# Side-chain substitutions in a minibinder against a tRNA intron endonuclease domain

The target is the tRNA intron endonuclease catalytic domain-containing protein from Candidatus Marsarchaeota, possibly a single domain of it.

Target sequence: MSSTLKDFWSIYSIYADLTDQGKKVAYDDELGCILQIKGEKRGYVPLSYDRPLTLKALVEKAKKLEELGWIAVLAIVDEHGTVTYYSVNTRPPSLELLN

Starting binder sequence: NPFSGLLPPLSREQAEVVLEAIAERVLEYFRELRDAESDAERRRILRRMRRLRELSDAVEEQPPSPEPIESDAELQAVIDRLLRAAQ

Structure prediction before any mutation:
């Protein structure tokens, strides 16, 4: 069945959940992410319970969001449409900070 | 599911054509959400998308038929009817 449509239903679930929380968000189809456009600049990377991303693909997308100035947030959609969020930080601590 | 009784018999290939039409409509709704000027408009669009999800579920739940509808024109008319019903 169309994997594009399954991806859209994951995005829909995240968009609707964030809207119910009162957040202002927009879907960016080039990035494949939902971007928070007011308040804290969070970019939500969708993951479906039945379509995992590779770790490499997840890290690459999170790095791209961080380079563009968004806080990367993983948004996991389960089989019931329930969304769980995890903040992602792909940047290691600076060695300067350790000194 | 409100759409389960509205589907004609479809082959596997025809069901995929219907699902692709639904996907195109969902993408159009995401574009409309970007341009929406009020929370009421956004909620109306989201309600229409929920109906499309229900339609998509009904298409996926129906087993492929060995005696599907016969013509591409009839399939397109079905798609148009189903998409209107989901608005």
């Amino acid at each position: 069945m169309s994997s594009t449509l399954k991806d859209f239903w994951s995005i829909y679930s995240i968009y609707a959940d964030l809207t119910d929380q009162g957040k202002k968000v927009a879907y960016d189809d080039e990035l494949g992410c939902i971007l928070q456009i007011k308040g804290e600049k969070r970019g939500y990377v969708p993951l479906s319970y039945d379509r995992p991303l590779t770790l490499k693909a997840l890290v690459e997308k999170a790095k791209k969001l961080e380079e563009l100035g968004w806080i990367a947030v993983l948004a996991i959609v389960d089989e019931h449409g329930t969304v769980t969020y995890y903040s992602v930080n792909t940047r290691p601590p600076s060695l300067e900070l350790l000194n | 599911n409100p759409f389960s009784g509205l589907l004609p018999p479809l082959s596997r290939e025809q069901a995929e054509v219907v699902l692709e039409a639904i996907a195109e409509r969902v993408l159009e709704y995401f574009r409309e959400l970007r341009d929406a000027e009020s929370d009421a408009e956004r909620r109306r669009i989201l309600r229409r998308m929920r109906r499309l999800r229900e339609l998509s579920d009904a298409v996926e739940e129906q087993p492929p038929s060995p005696e599907p509808i016969e013509s591409d024109a009839e399939l397109q008319a079905v798609i148009d009817r189903l998409l209107r019903a989901a608005q």

All structures and changes in binding described here are computed predictions, not laboratory measurements.

## The binder's second helix and target Tyr12

The first mutant, R50I+R53Y, alters the binder's second helix, where Arg50 grazes target Tyr12 and Arg53 lies against target Trp9 while hydrogen bonding to Ser13. As far as predicted binding goes, the pair is strongly detrimental relative to the parent sequence, the best design so far, which is replaced only when a mutant improves on it. No reliable complex emerges. Losing two long, charged side chains may be responsible, but their effects cannot be separated.

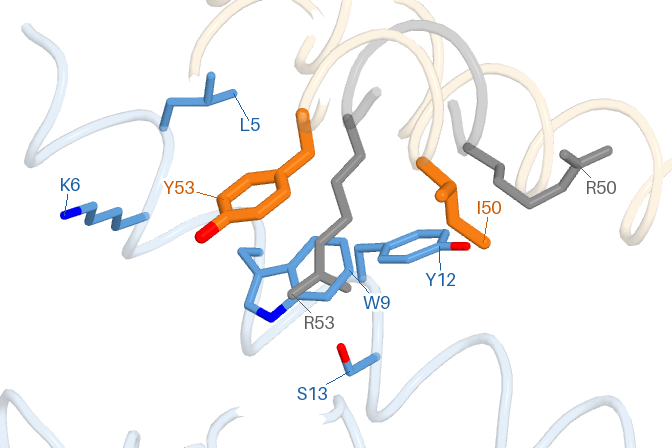
R50I+R53Y near target Trp9, Tyr12 and Ser13, with old side chains in gray, new ones in orange and target residues in blue. Only one of the repeated predictions is pictured each time, with dashes for its possible hydrogen bonds; the text follows the consensus of the predictions, so the two can differ.

L46A shortens a binder leucine that contacts target Tyr12, Tyr15 and Thr19. Placed in the parent sequence, it shifts predicted binding favorably and is carried forward. Ala46 only brushes Tyr12. Elsewhere, binder Leu27 and Arg34 gain contacts with target Asp29 and Ala26, respectively, while binder Leu52 loosens against Trp9 and Arg53 loses its hydrogen bond to Ser13. The smaller side chain probably lets the binder settle with its first helix closer to the target.

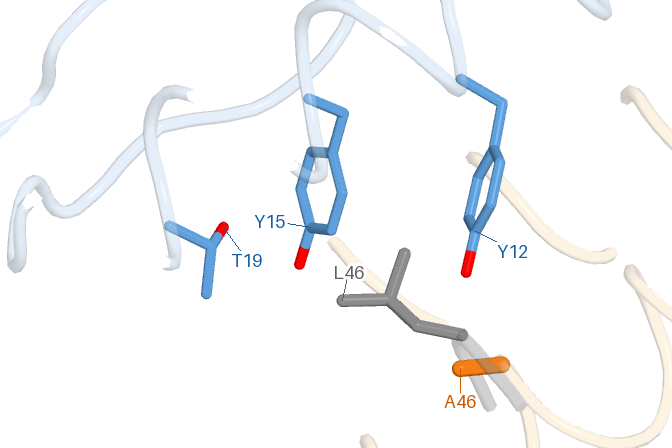
L46A beside target Tyr12, Tyr15 and Thr19.

E16V+A46W replaces binder Glu16, which lightly touches target Met1, together with the alanine beside target Tyr12. With this pair on the binder, predicted binding falls far below that of the parent sequence. The mutant cannot be placed with confidence. Tryptophan may overfill the space at position 46, although Val16 could also contribute.

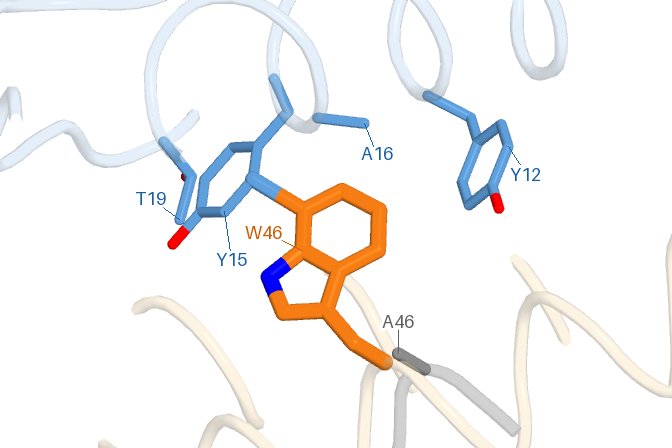
A46W beside target Tyr12, Tyr15, Ala16 and Thr19.

## Contacts with target Leu5, Tyr15 and Asp29

I22N changes an isoleucine in the binder's first helix that rests against target Leu5. For binding to the target, the substitution is predicted to be highly detrimental, and the bound arrangement becomes uncertain. Asparagine offers a polar amide to a leucine that cannot hydrogen bond with it, so the likely cost is the loss of hydrophobic contact.

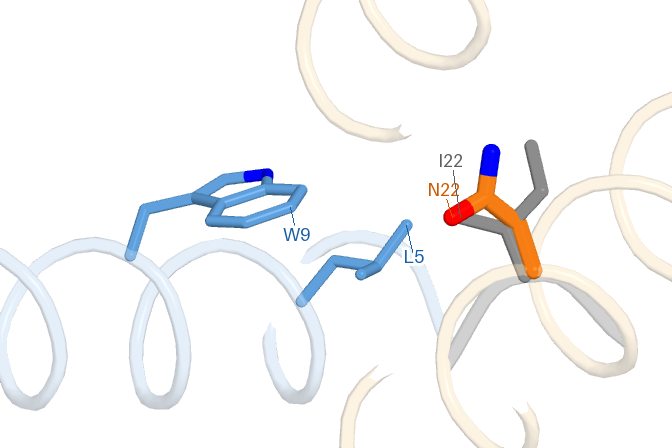
I22N near target Leu5 and Trp9, with the mutant superimposed on the parent's pose.

Further along that helix, L33R replaces the binder leucine lying against target Tyr15. Introduced into the parent sequence, it shifts modelled binding sharply for the worse. No dependable binding mode is found. Arginine can pair with aromatic rings, but this site appears to prefer a compact, uncharged side chain.

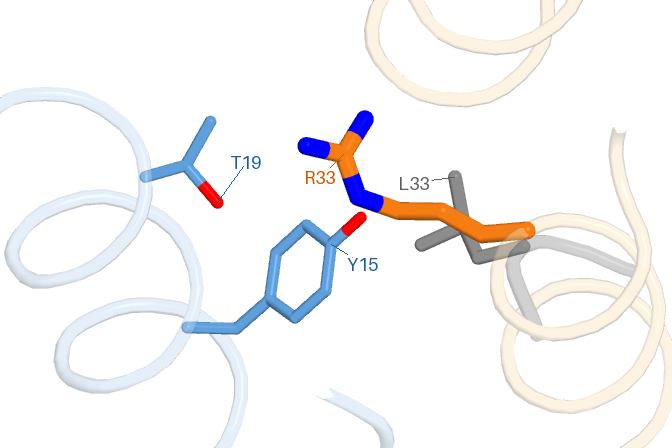
L33R near target Tyr15 and Thr19, overlaid on the parent's pose.

A46Y returns to the binder alanine that skims target Tyr12. With tyrosine here, predicted binding is down steeply from the parent sequence. Yet Tyr46 contacts target Tyr12 and Tyr15 and hydrogen bonds to Thr19. Considered alongside leucine and tryptophan, it suggests that bulk at this position props the partners apart, at a cost that local contacts do not repay.

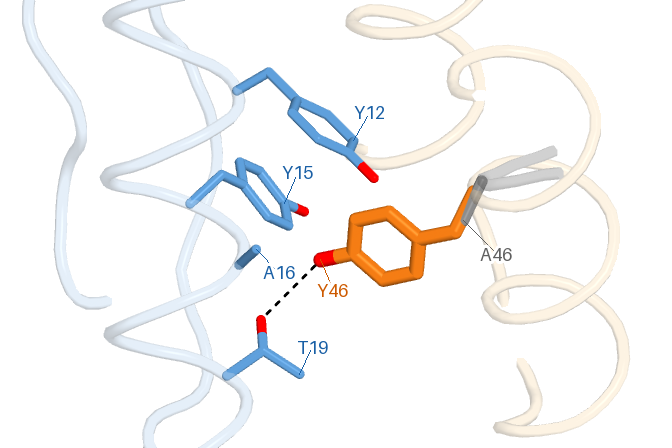
A46Y among target Tyr12, Tyr15, Ala16 and Thr19.

R31E reverses the charge of binder Arg31, which forms a salt bridge with target Asp29 in the parent sequence. In terms of expected binding, the reversal is very damaging. Glu31 makes no persistent contact with the target. An attraction has presumably given way to repulsion between carboxylates.

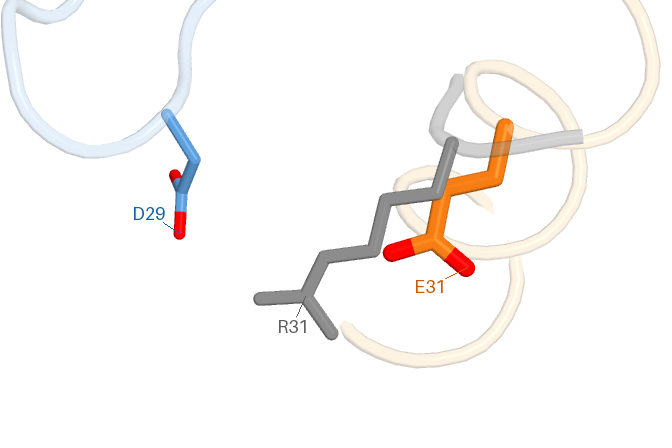
R31E opposite target Asp29.

A23V enlarges the binder alanine that sits against target Leu5 and Phe8. In the parent sequence, it moves predicted binding unfavorably. Val23 keeps these contacts and adds target Thr4, and binder Met49 reaches Trp9. However, binder Leu19 loses target Leu5, and both Leu27 and Arg31 lose target Asp29. The branched side chain seems to act as a wedge, disturbing contacts on either side of it.

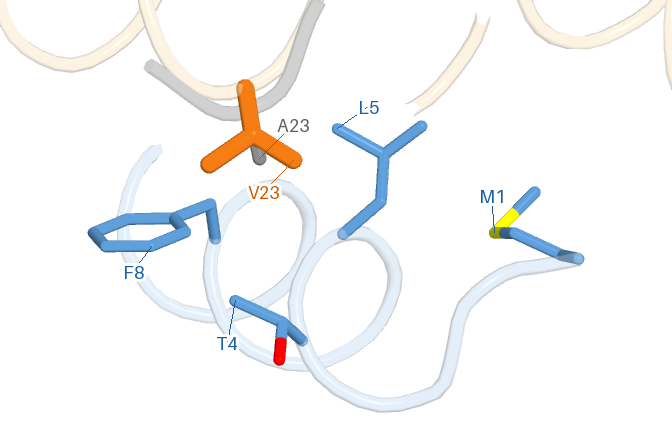
A23V beside target Met1, Thr4, Leu5 and Phe8.

## Around target Phe8 and Trp9

R53V alters only binder Arg53, which still lies along target Trp9. With valine on the binder, computed binding drops far below that of the parent sequence. The complex is no longer well defined. Valine probably cannot reproduce the way a long, positively charged arginine covers an indole ring, and it is also less favorable in a helix.

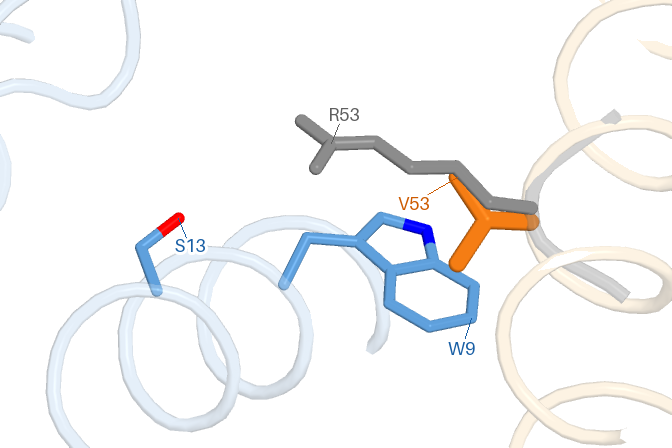
R53V near target Trp9 and Ser13, superimposed on the parent's pose.

V26L adds one carbon to the binder valine that contacts target Phe8 and Trp9. As far as binding goes, this conservative substitution is predicted to be strongly detrimental. Leu26 touches the same aromatic residues, so the contacts do not explain the loss. The site may be sensitive to shape as well as hydrophobicity.

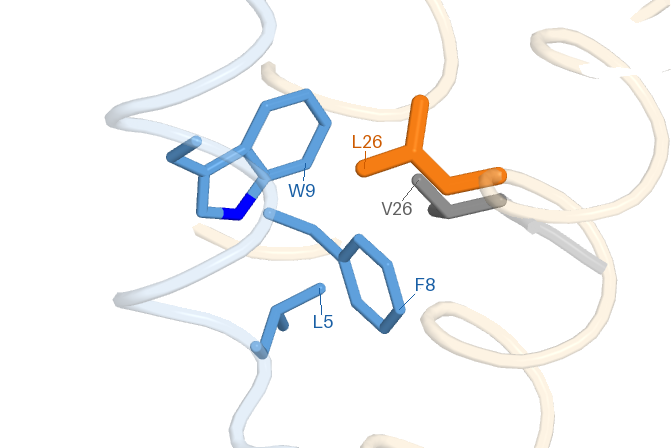
V26L against target Leu5, Phe8 and Trp9.

E60R reverses the charge of binder Glu60, which touches target Met1 in the starting design but has no stable partner in the present parent sequence. Placed in this parent, it produces a large unfavorable shift in predicted binding, and no credible docking remains. One possibility is that a negative charge suits the neighborhood of the target's amino terminus and Lys6.

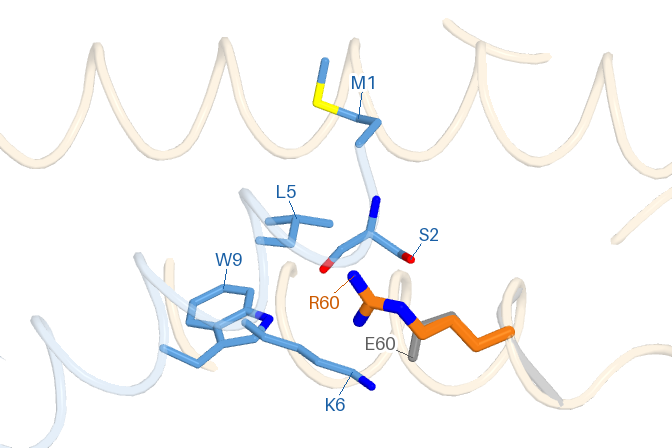
E60R near target Met1, Lys6 and Trp9, overlaid on the parent's pose.

L27F+E60K combines another change at binder Glu60 with replacement of Leu27, which contacts target Phe8, Tyr27 and Asp29. With both on the binder, expected binding is far below the parent's. The binder's position is unresolved. Lysine repeats the charge reversal of E60R, so the result does not establish whether phenylalanine would fit at position 27.

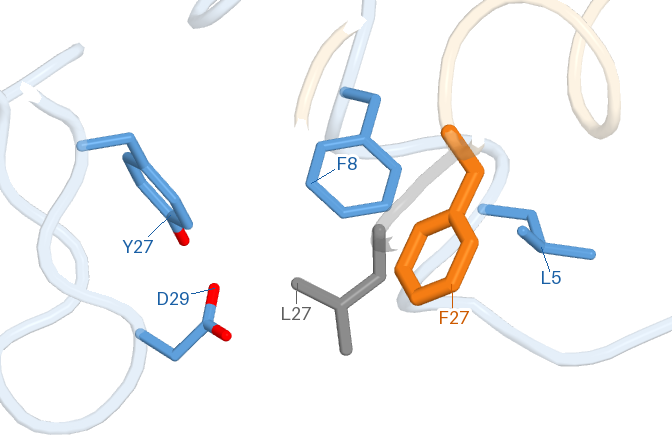
L27F beside target Leu5, Phe8, Tyr27 and Asp29.

L52E+E60G changes binder Leu52, at the edge of target Trp9, and removes the side chain of the unpartnered Glu60. For predicted binding, the combination is severely detrimental, yielding no trustworthy complex. Glutamate brings charge to a hydrophobic position, while glycine removes a carboxylate and may loosen the helix. Either could account for the result.

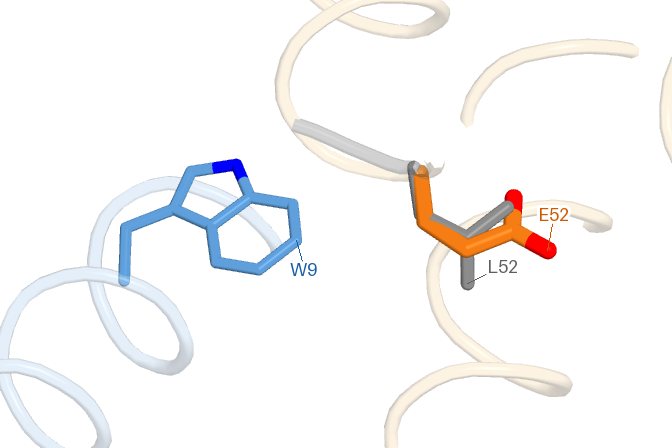
L52E near target Trp9, superimposed on the parent's pose.

## The margins of the interface

E20W+A23I replaces binder Glu20, which has no lasting target contact, and Ala23, which meets target Leu5 and Phe8. Added to the parent sequence, the pair shifts modelled binding very unfavorably. Trp20 reaches target Met1, and Ile23 adds Thr4 to alanine's contacts. As with A23V, binder Leu19 parts from Leu5 and Leu27 from Asp29. This recurrence suggests crowding at position 23, although tryptophan's share is unknown.

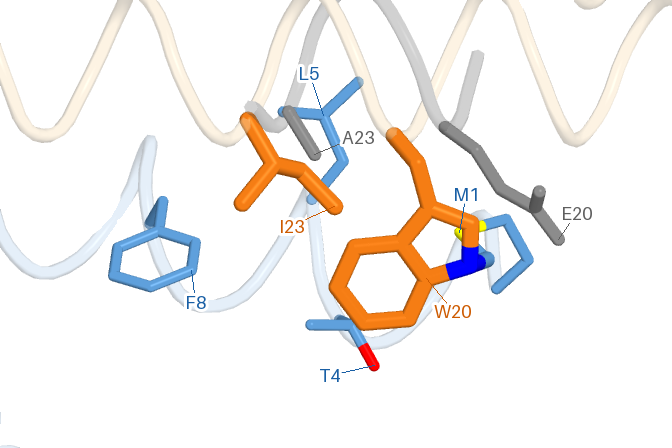
E20W+A23I beside target Met1, Thr4, Leu5 and Phe8.

L52H changes only the binder leucine that grazes target Trp9. With histidine on the binder, predicted binding is down greatly relative to the parent sequence. His52 touches Trp9 just as lightly, so the contacts offer no explanation. Like glutamate, histidine is more polar than leucine and may disturb the binder's own packing.

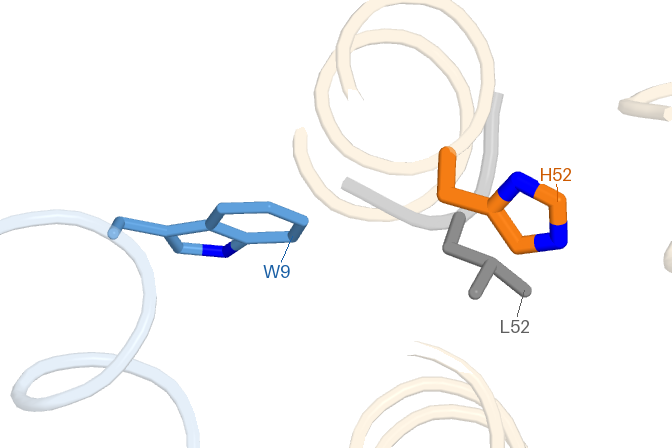
L52H next to target Trp9.

E20S+R53Y replaces binder Glu20, which lacks a regular partner, and Arg53, which rests on target Trp9. Where binding is concerned, the prediction is strongly detrimental, and no convincing complex forms. Ser20 cannot be cleared of a role, but the result agrees with R53V and R50I+R53Y in suggesting a preference for arginine at position 53.

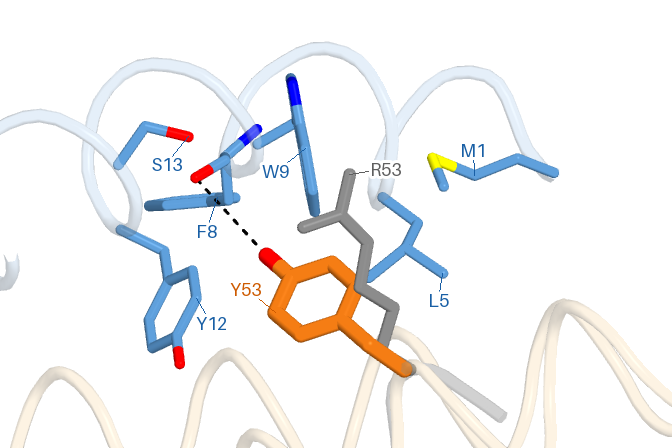
R53Y near target Trp9, Tyr12 and Ser13.

E16K+R34L alters opposite ends of the binder's first helix, where Glu16 brushes target Met1 and Arg34 contacts target Ala26. In the parent sequence, these substitutions shift computed binding markedly downward. The binding mode is uncertain. Leucine may lack the reach and charge suited to the target segment bearing Asp28 and Asp29, but its effect is not separable from that of Lys16.

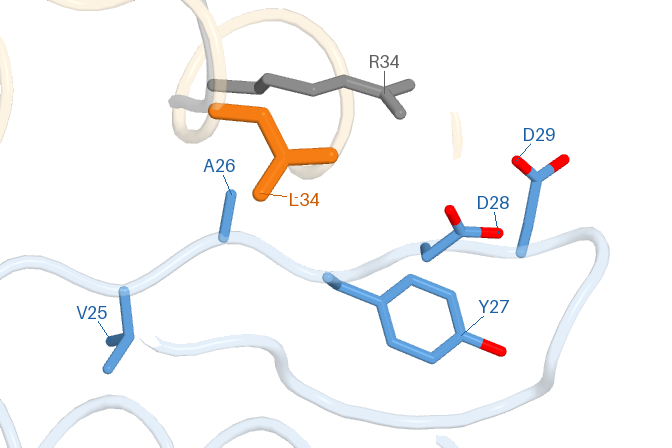
R34L near target Ala26, Tyr27, Asp28 and Asp29, overlaid on the parent's pose.

## The target's amino terminus

E16P+L19F replaces binder Glu16, in slight contact with target Met1, and Leu19, which lies against target Ser2 and Leu5. With this pair on the binder, predicted binding is up relative to the parent sequence, and both substitutions are carried forward. Pro16 has no consistent target contact, whereas Phe19 covers Met1 and Leu5. Binder Met49, Leu52 and Ser56 also close against target Trp9. The broad ring may anchor the target's amino terminus, although this mutant alone cannot apportion the credit.

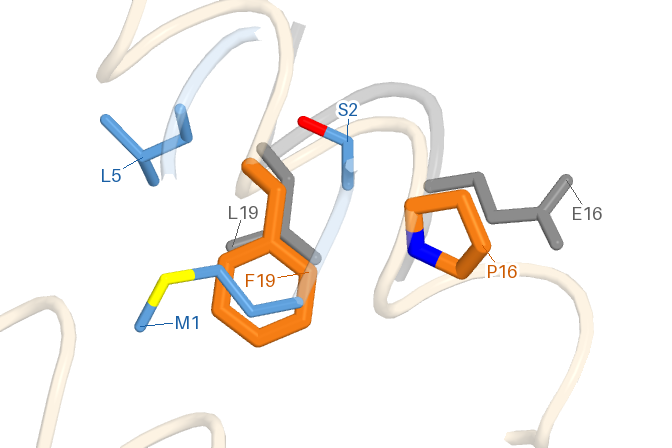
E16P+L19F beside target Met1, Ser2 and Leu5.

F19L restores leucine in place of the binder phenylalanine contacting target Met1 and Leu5, while retaining Pro16. As far as predicted binding goes, the reversion is detrimental, and Phe19 stays. Leu19 returns to target Ser2 and Leu5, and binder Leu27 gains Tyr27. However, binder Met49 and Ser56 lose their packing against Trp9, and Glu60 loses the hydrogen bond it makes to the Met1 backbone in the parent. Phenylalanine thus contributes in its own right, perhaps by seating both helices better. The effect of proline alone remains unsettled.

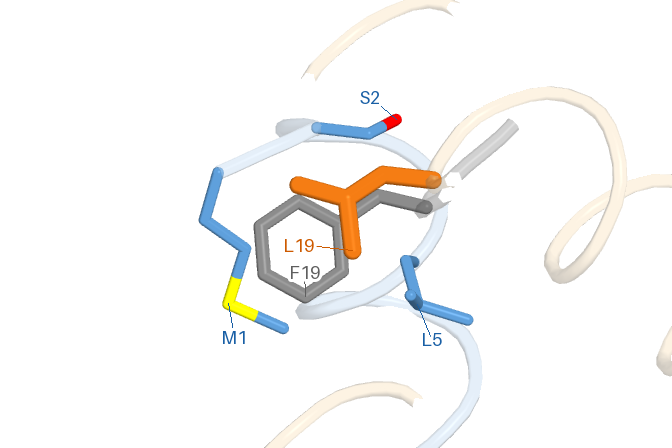
F19L beside target Met1, Ser2 and Leu5.

## What the target asks of a binder

The best design carries E16P+L19F+L46A. It is predicted to bind far better than the starting sequence, and its interface is modelled with confidence.

Final binder sequence: NPFSGLLPPLSREQAPVVFEAIAERVLEYFRELRDAESDAERRRIARRMRRLRELSDAVEEQPPSPEPIESDAELQAVIDRLLRAAQ

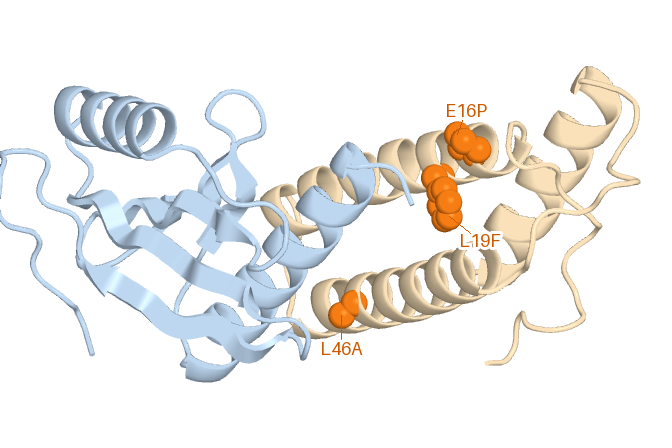
The final complex, with the target in pale blue, the binder in pale orange and side chains that differ from the start as orange spheres.

The predictions favor a closely fitted hydrophobic face against target Leu5, Phe8, Trp9, Tyr12 and Tyr15. On the binder's first helix, this means an aromatic ring at position 19, isoleucine at 22, a small alanine at 23, valine at 26 and leucine at 33. Leu27 and Phe30 complete this face, with Phe30 spanning target Phe8, Ile11, Tyr12 and Tyr27, although neither is tested individually.

On the second helix, the predictions favor a small residue at position 46, with leucine at 52 and arginine at 53 beside target Trp9. Binder Met49 and Ser56, both untested, also enclose that ring, with the serine hydrogen bonding to it. At the periphery, they favor a positive charge at binder position 31, opposite target Asp29, and a glutamate at 60, near the backbone of target Met1.

The changes to avoid are added bulk at binder positions 23, 26 and 46, polar or charged residues at 22, 33 and 52, replacement of Arg53, and charge reversal at 31 or 60. In these models, a side chain that gains contacts helps only if the rest of the binder can still sit closely against the target.